Q: A tryptophan on a strand, near a glutamate-rich helix, marks the site on this DUF4440 domain-containing protein from Gammaproteobacteria.

The target is: MEIFKELKELEESLWIETTRFDHTYMNNILDPDFFEFGRSGKIYSRSEVLSHEYQEILAKIPLENFKVHNISHSVKQVTYISEVGKEKLRANRNSIWILKRNKWLLKFHQGTPCF

The starting nanobody is: EVQLVESGGGLVQPGGSLRLSCAASGFNFSGYFMSWVRQAPGKGLEWIGVIGLLGTTDYNPSLKSLVTISRDNSKNTLYLQMNSLRAEDTATYYCARAEYFRSSVKGLGMAIWGQGTTVTVSS

The predicted pose of the binder on its target:
């Protein structure tokens, strides 16, 4: 239960403007080797994600159909459906979180448009 | 400098209510889990609960019906609402910055703590 609540809070923080565009916060939560497959099909590096300029996300919170999949003690996969913007654009989401020194870091994120 | 300052303690009658505040400064408050802990006279530390970045809470099961933790990230302030107070709730109450969403005092790690505010429940 605690791990579920923790990962849900951490994942949701990626969709809230005040945390998502806080460079110090994001720098501390992203694994050194983090990368992302964006919903557009483009690959984004850690540095590109950290350098994104502020913009409204308007994400639906809480994240729909949020699930934590146990891979190992130190590796969890989360899946959910995101809905963002005034147009309510939807995507299937997948994140890999890894436990390092008793702290969860985001290792990988992927979005795929859903219809 | 990281600081946490509790306030709102005082004398309250049994059955009464009290709201404690914790003012945070010197760090990005919205980026941390926050916790309340108390210590009754002559007793050890007792974890009350934790609140996540977005307001998700988890509570000590024995206190869950008596307390509500909230936060206002725009004011860098953590709150503890206590209701139906009893004499055994007399304690010094501390807020703490938590590194993890954990349900124990040890789960706070080397967390930053306030000086505490004293609540006395007495008729």

How should I read the comparisons?

A: Every structure and binding outcome here is predicted, and none is measured. Each variant is compared with the template, the best design so far. Replacements are always in the binder, and numbering runs sequentially along each chain, without an antibody scheme.

Q: What does G to L at position 107, in CDR3, do?

A: The starting nanobody has no reliable pose, so G107 has no assignable partner. The replacement is predicted to strengthen binding and enters the template. L107 makes no consistent contact, so any help is probably indirect, perhaps from restricting a flexible loop.

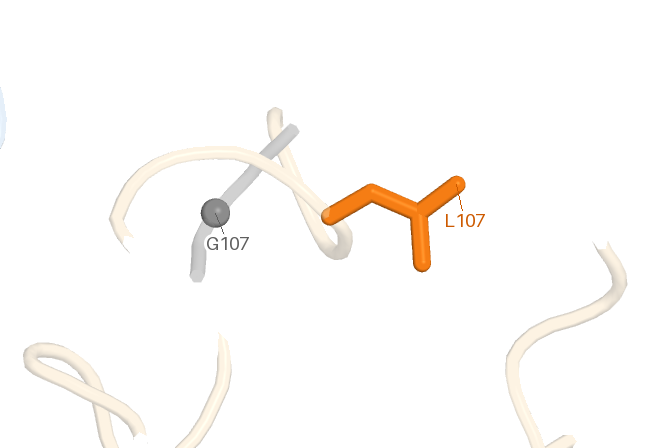
G to L at position 107, with the old residue gray and the new orange; target residues, blue in close-ups, are too distant to appear. In every panel, a dashed line is a polar contact in that particular model; a bond that most other predictions lack is treated as absent in the text.

Q: And D to R at position 58, in CDR2?

A: D58 lies near the similarly charged target E2. Computed binding goes down, and the pose becomes uncertain. Reversing the charge looks attractive, so that contact does not explain the result.

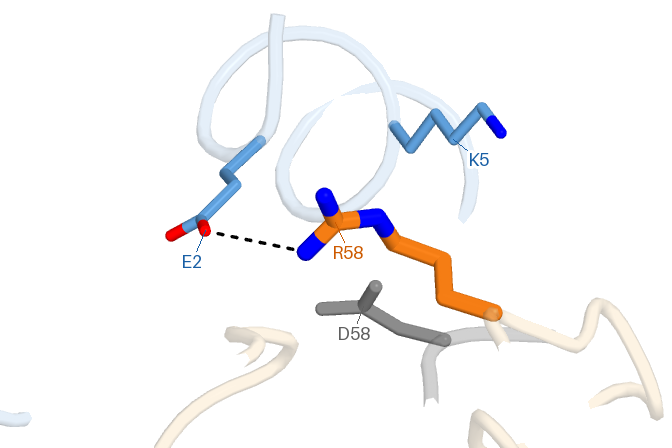
D to R at position 58, with target E2 and K5.

Q: What about T to W at position 57 with R to Y at position 102?

A: T57 hydrogen-bonds through its backbone to target K5, and R102 in CDR3 rests against target E2. The pair is predicted to destabilize the complex greatly, leaving no dependable pose. Added bulk or lost positive charge near an acidic helix could be responsible.

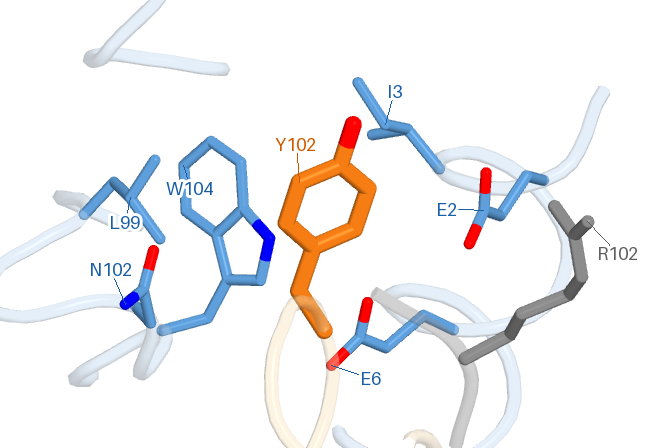
R to Y at position 102, overlaid on the template's pose, with target E2, E6 and W104.

Q: How about L to E at position 54 with F to V at position 101?

A: L54 meets target E9 and E12, its backbone bonding to E9, while F101 lies against target K5 and E6. The predicted effect is strongly negative, with no clear placement. Repulsion between glutamates is plausible, though valine may contribute.

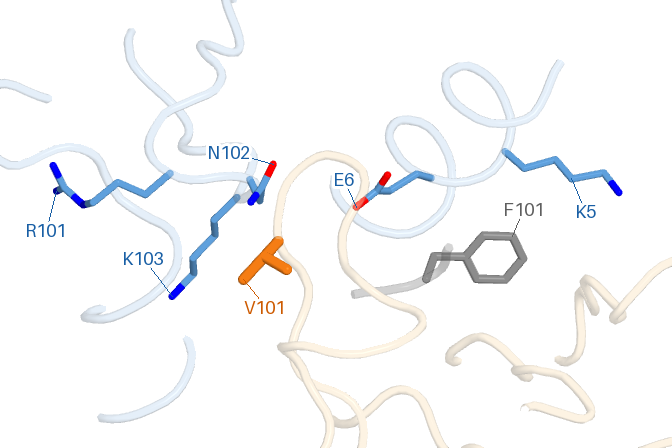
F to V at position 101, overlaid on the template's pose, with target K5 and E6.

Q: What follows from G to A at position 31, in CDR1, with F to N at position 101?

A: G31 grazes target T19 and Y25, and F101 still meets target K5 and E6. Computed binding goes up sharply, and both replacements are kept. A31 sits against target Y25, while N101 contacts target L10 and W104 and hydrogen-bonds to the W104 backbone. Binder F33 and D58 gain target M1, and D58 leaves target E2, although binder T57 and Y100 lose target K5 and N102, respectively. The binder seems to reseat, and neither replacement can take sole credit.

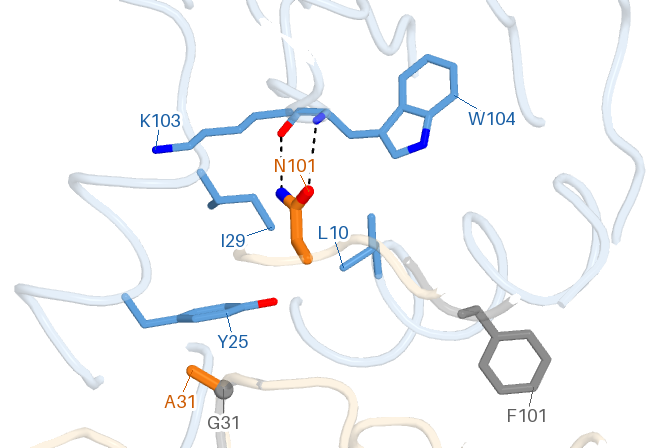
G to A at position 31 and F to N at position 101, with target L10, Y25 and W104.

Q: And Y to G at position 100 with N to F at position 101?

A: Y100 leans on target K103, beside N101's bond to target W104. This variant is predicted to weaken binding greatly. G100 only brushes target E6, and F101 lies on target K5, E6 and E9. Binder contacts with target M1 and N102 are also lost, suggesting that CDR3 slips off the strand.

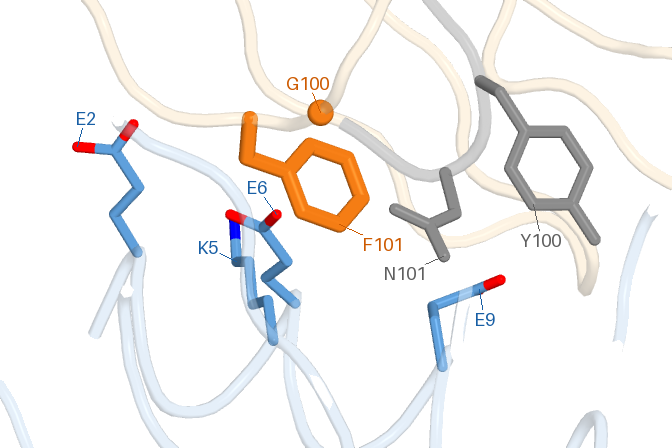
Y to G at position 100 and N to F at position 101, with target K5, E6 and E9.

Q: What about G to P at position 52 with S to A at position 103?

A: G52 skims target M1 and E9, while S103 touches target M1 and hydrogen-bonds to target E6. Computed binding goes down steeply, and no trustworthy pose remains. Proline may distort CDR2, but this pair cannot separate that from losing serine's hydroxyl.

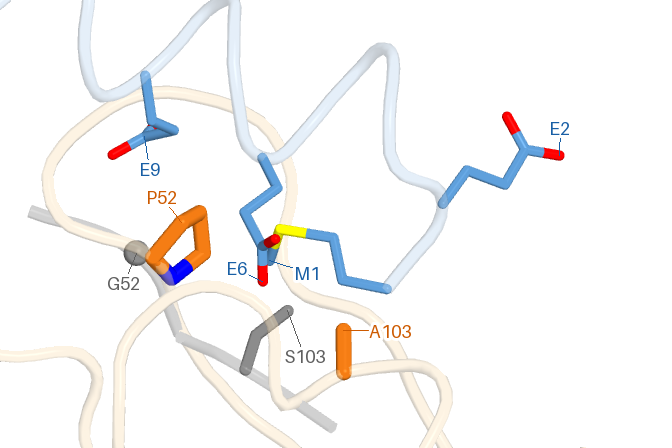
G to P at position 52 and S to A at position 103, overlaid on the template's pose, with target M1, E6 and E9.

Q: How does L to R at position 54 fare with E to L at position 99?

A: L54 lies across target E9, E12 and I16, whereas E99 has no regular partner. The predicted effect is heavily negative, and placement is uncertain. Position 54 may need nonpolar packing despite the nearby acids, or E99 may support CDR3.

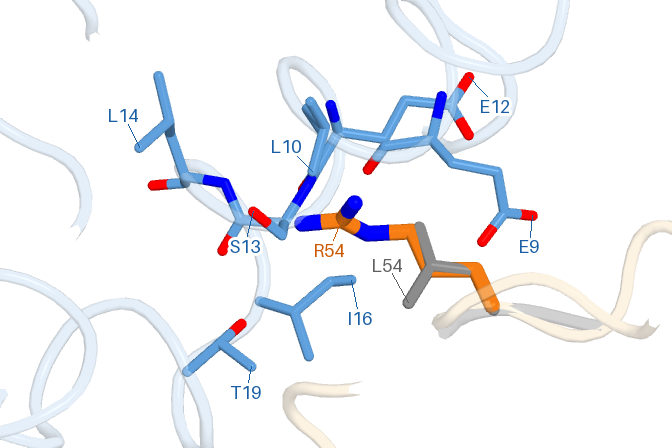
L to R at position 54, overlaid on the template's pose, with target E9, E12 and I16.

Q: And Y to V at position 100 with N to M at position 101?

A: Y100 contacts target K103, and N101 contacts target L10 and W104. The changes are predicted to destabilize the complex severely, with no settled pose. Methionine lacks asparagine's hydrogen-bonding amide and valine lacks tyrosine's reach, and either could matter.

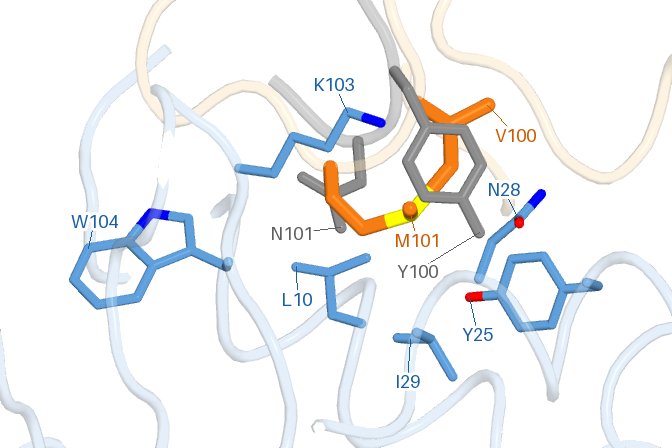
Y to V at position 100 and N to M at position 101, with target L10, K103 and W104.

Q: What of F to H at position 33 with G to Y at position 55?

A: F33 rests on target M1 and E6, and G55 just reaches target E9. Computed binding goes far down, and the pose is unresolved. Histidine may pack less well, or tyrosine may strain a turn suited to glycine.

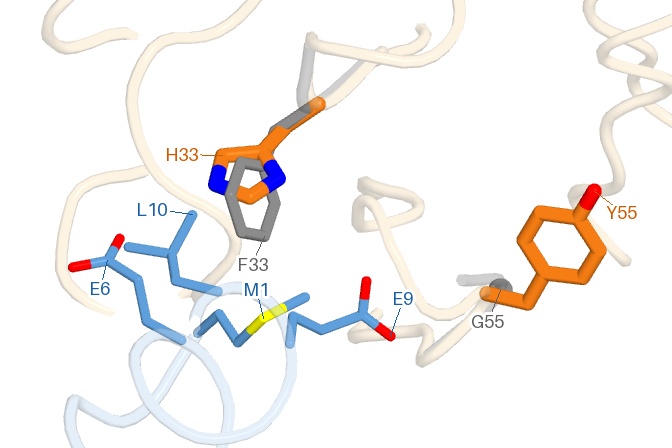
F to H at position 33 and G to Y at position 55, overlaid on the template's pose, with target M1, E6 and E9.

Q: Suppose L to R at position 54 comes with S to F at position 103?

A: L54 hydrogen-bonds to target E9, and S103 to target E6. The combination is predicted to weaken binding drastically, without a credible pose. Arginine again falls under suspicion, though phenylalanine could also crowd the helix.

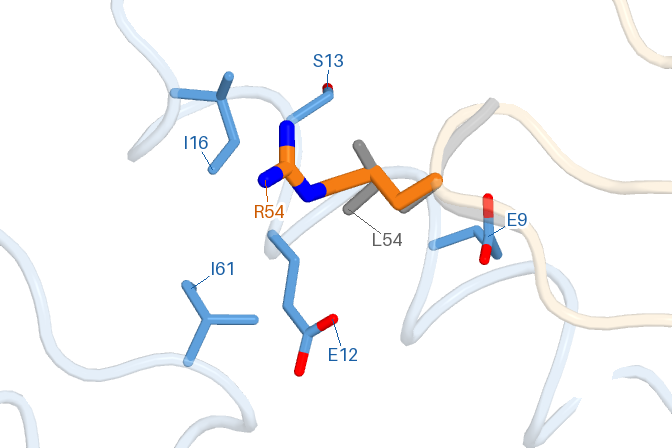
L to R at position 54, overlaid on the template's pose, with target E9, S13 and I16.

Q: And S to Y at position 30 with N to D at position 101?

A: S30 lightly contacts target T19, and N101 bonds to the target W104 backbone. The predicted effect is very negative, with no convincing placement. Aspartate keeps asparagine's shape but adds charge and cannot donate a hydrogen bond, a possible cause alongside tyrosine's bulk.

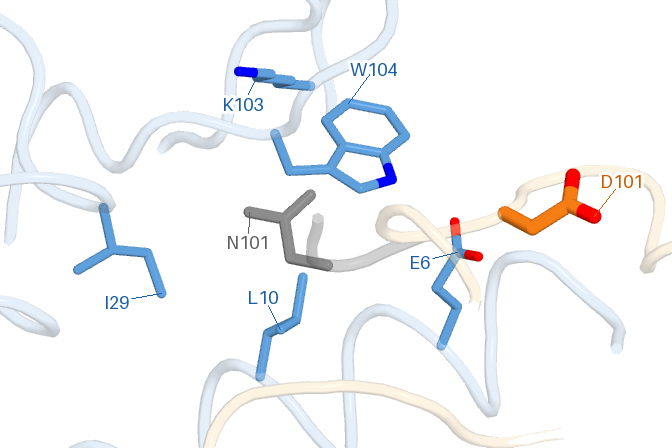
N to D at position 101, overlaid on the template's pose, with target E6, L10 and W104.

Q: What happens with L to F at both positions 53 and 54?

A: Both backbones bond to target E9, with L53 against target Y25 and L54 against target E9, E12 and I16. Computed binding is essentially unchanged, so the leucines stay. The rings keep those contacts and reach target S13, with F53 also meeting target L10. Binder F33 loses target M1, perhaps offsetting the extra packing.

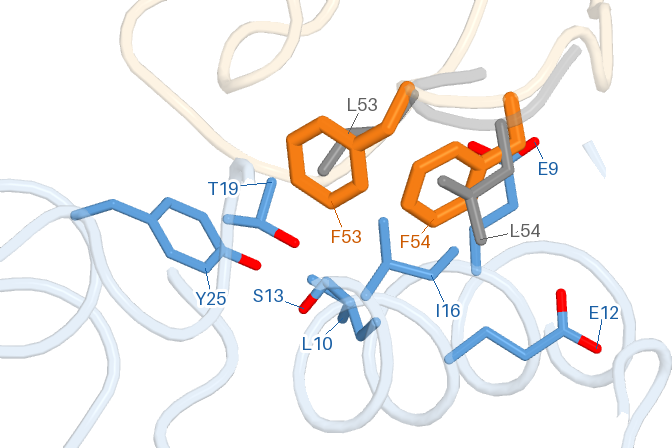
L to F at positions 53 and 54, with target E9, S13, I16 and Y25.

Q: And N to T at position 28 with L to F at position 54?

A: N28 in CDR1 hydrogen-bonds to target D22, and L54 spans target E9, E12 and I16. This pair is predicted to destabilize the complex markedly. T28 hardly reaches target D22, while F54 trades target E12 for S13. Since F54 is tolerated alongside F53, the lost hydrogen bond is the likelier cause.

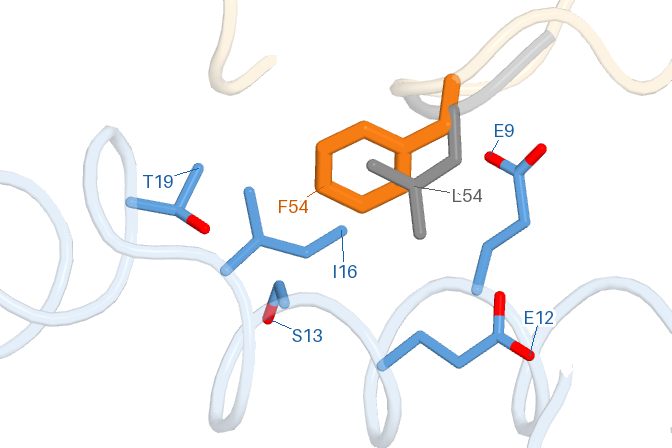
L to F at position 54, with target E9, S13 and I16.

Q: How about R to K at position 102 with S to T at position 103?

A: R102 forms a salt bridge with target E6, hydrogen-bonds to target N102 and touches target W104. S103 engages target M1 and E6. Computed binding goes down. K102 only grazes target E6 and N102, and T103 keeps its backbone bond to E6 but loses the side-chain bond. Charge alone probably cannot replace arginine's broad hydrogen-bonding tip, although threonine may contribute.

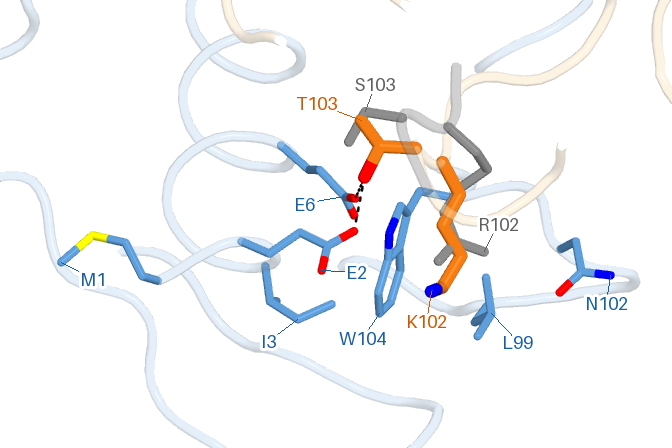
R to K at position 102 and S to T at position 103, with target E6, N102 and W104.

Q: What about S to Q at position 30 with F to H at position 33?

A: S30 skims target T19, and F33 lies against target M1 and E6. The predicted effect is strongly negative. Q30 gains target T18, but H33 merely brushes target E9. Both variants with H33 fare poorly, hinting that the nonpolar ring matters, though neither isolates it.

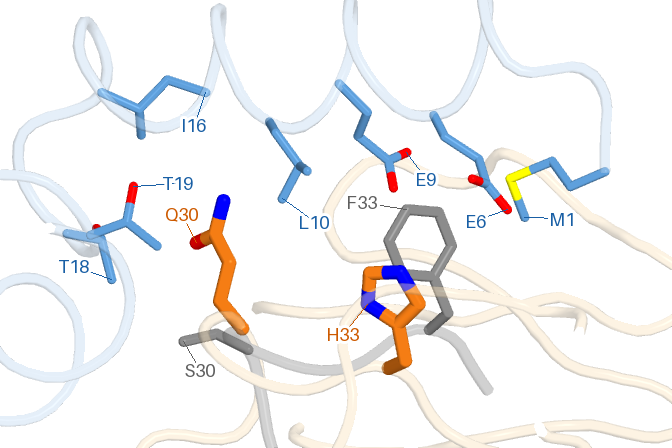
S to Q at position 30 and F to H at position 33, with target M1, E6, E9 and T18.

Q: And N to Y at position 28 with G to R at position 55?

A: N28 bonds to target D22, and G55 is in faint contact with target E9. The variant is predicted to weaken binding greatly. Yet Y28 still bonds to target D22 and R55's backbone bonds to target E9, so the contacts leave this unexplained.

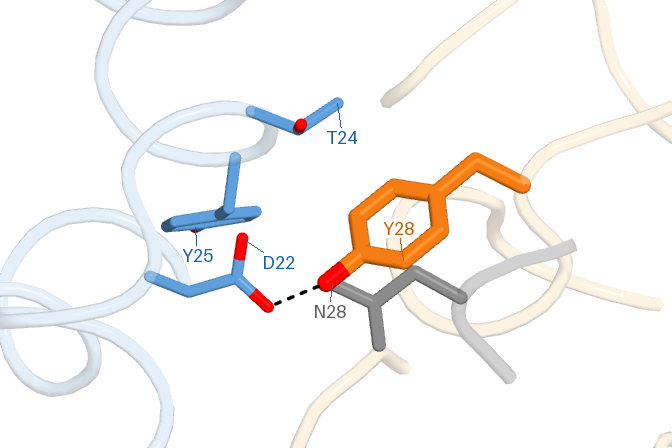
N to Y at position 28, with target D22, T24 and Y25.

Q: What comes of T to S at position 56 with S to A at position 103?

A: T56 touches target M1, K5 and E9, hydrogen-bonding to E9, while S103 touches target M1 and bonds to target E6. The pair is predicted to stabilize the complex and is carried forward. S56 keeps the bonds to target E9, and A103 keeps the backbone bond to target E6. Binder Y100 and V105 gain target N102 as binder L107 loses it, and binder R102 loses its salt bridge. Smaller side chains may let the loops settle differently. Tolerance of A103 also points toward proline as the earlier problem.

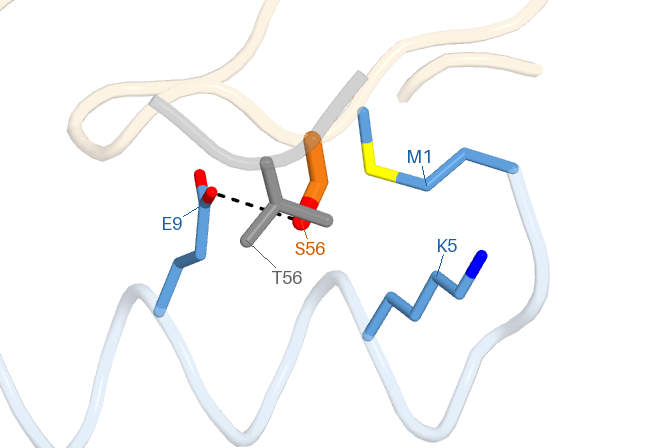
T to S at position 56, with target M1, K5 and E9.

Q: Which design is best overall?

A: It carries A31, S56, N101, A103 and L107, with a confidently modelled interface and computed binding far above the start: EVQLVESGGGLVQPGGSLRLSCAASGFNFSAYFMSWVRQAPGKGLEWIGVIGLLGSTDYNPSLKSLVTISRDNSKNTLYLQMNSLRAEDTATYYCARAEYNRASVKLLGMAIWGQGTTVTVSS

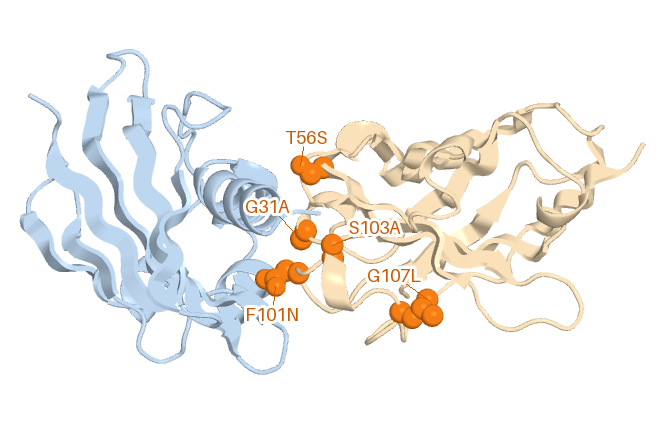
The whole final complex, with the target pale blue, the binder pale orange and side chains that differ from the start as orange spheres.

Q: What does this target want from a binder?

A: The predictions favor a CDR2 whose backbone, from positions 53 to 56, hydrogen-bonds to target E9, with nonpolar side chains at 53 and 54, glycine at 55 and a small hydroxyl side chain at 56. In CDR3 they favor tyrosine at 100 against target K103, asparagine at 101 bonding to the target W104 backbone, arginine at 102 against target N102 and W104, and a small residue at 103 beside target E6. In CDR1 they favor asparagine at 28 for target D22, alanine at 31 for target Y25, and probably phenylalanine at 33.

They disfavor either charge at 54, proline at 52, arginine at 58, bulk at 55 or 103, and nonpolar or acidic residues at 101. Most of these preferences are inferred from paired replacements, but together they suggest that fit and hydrogen-bond geometry count for more than adding positive charge against this acidic surface.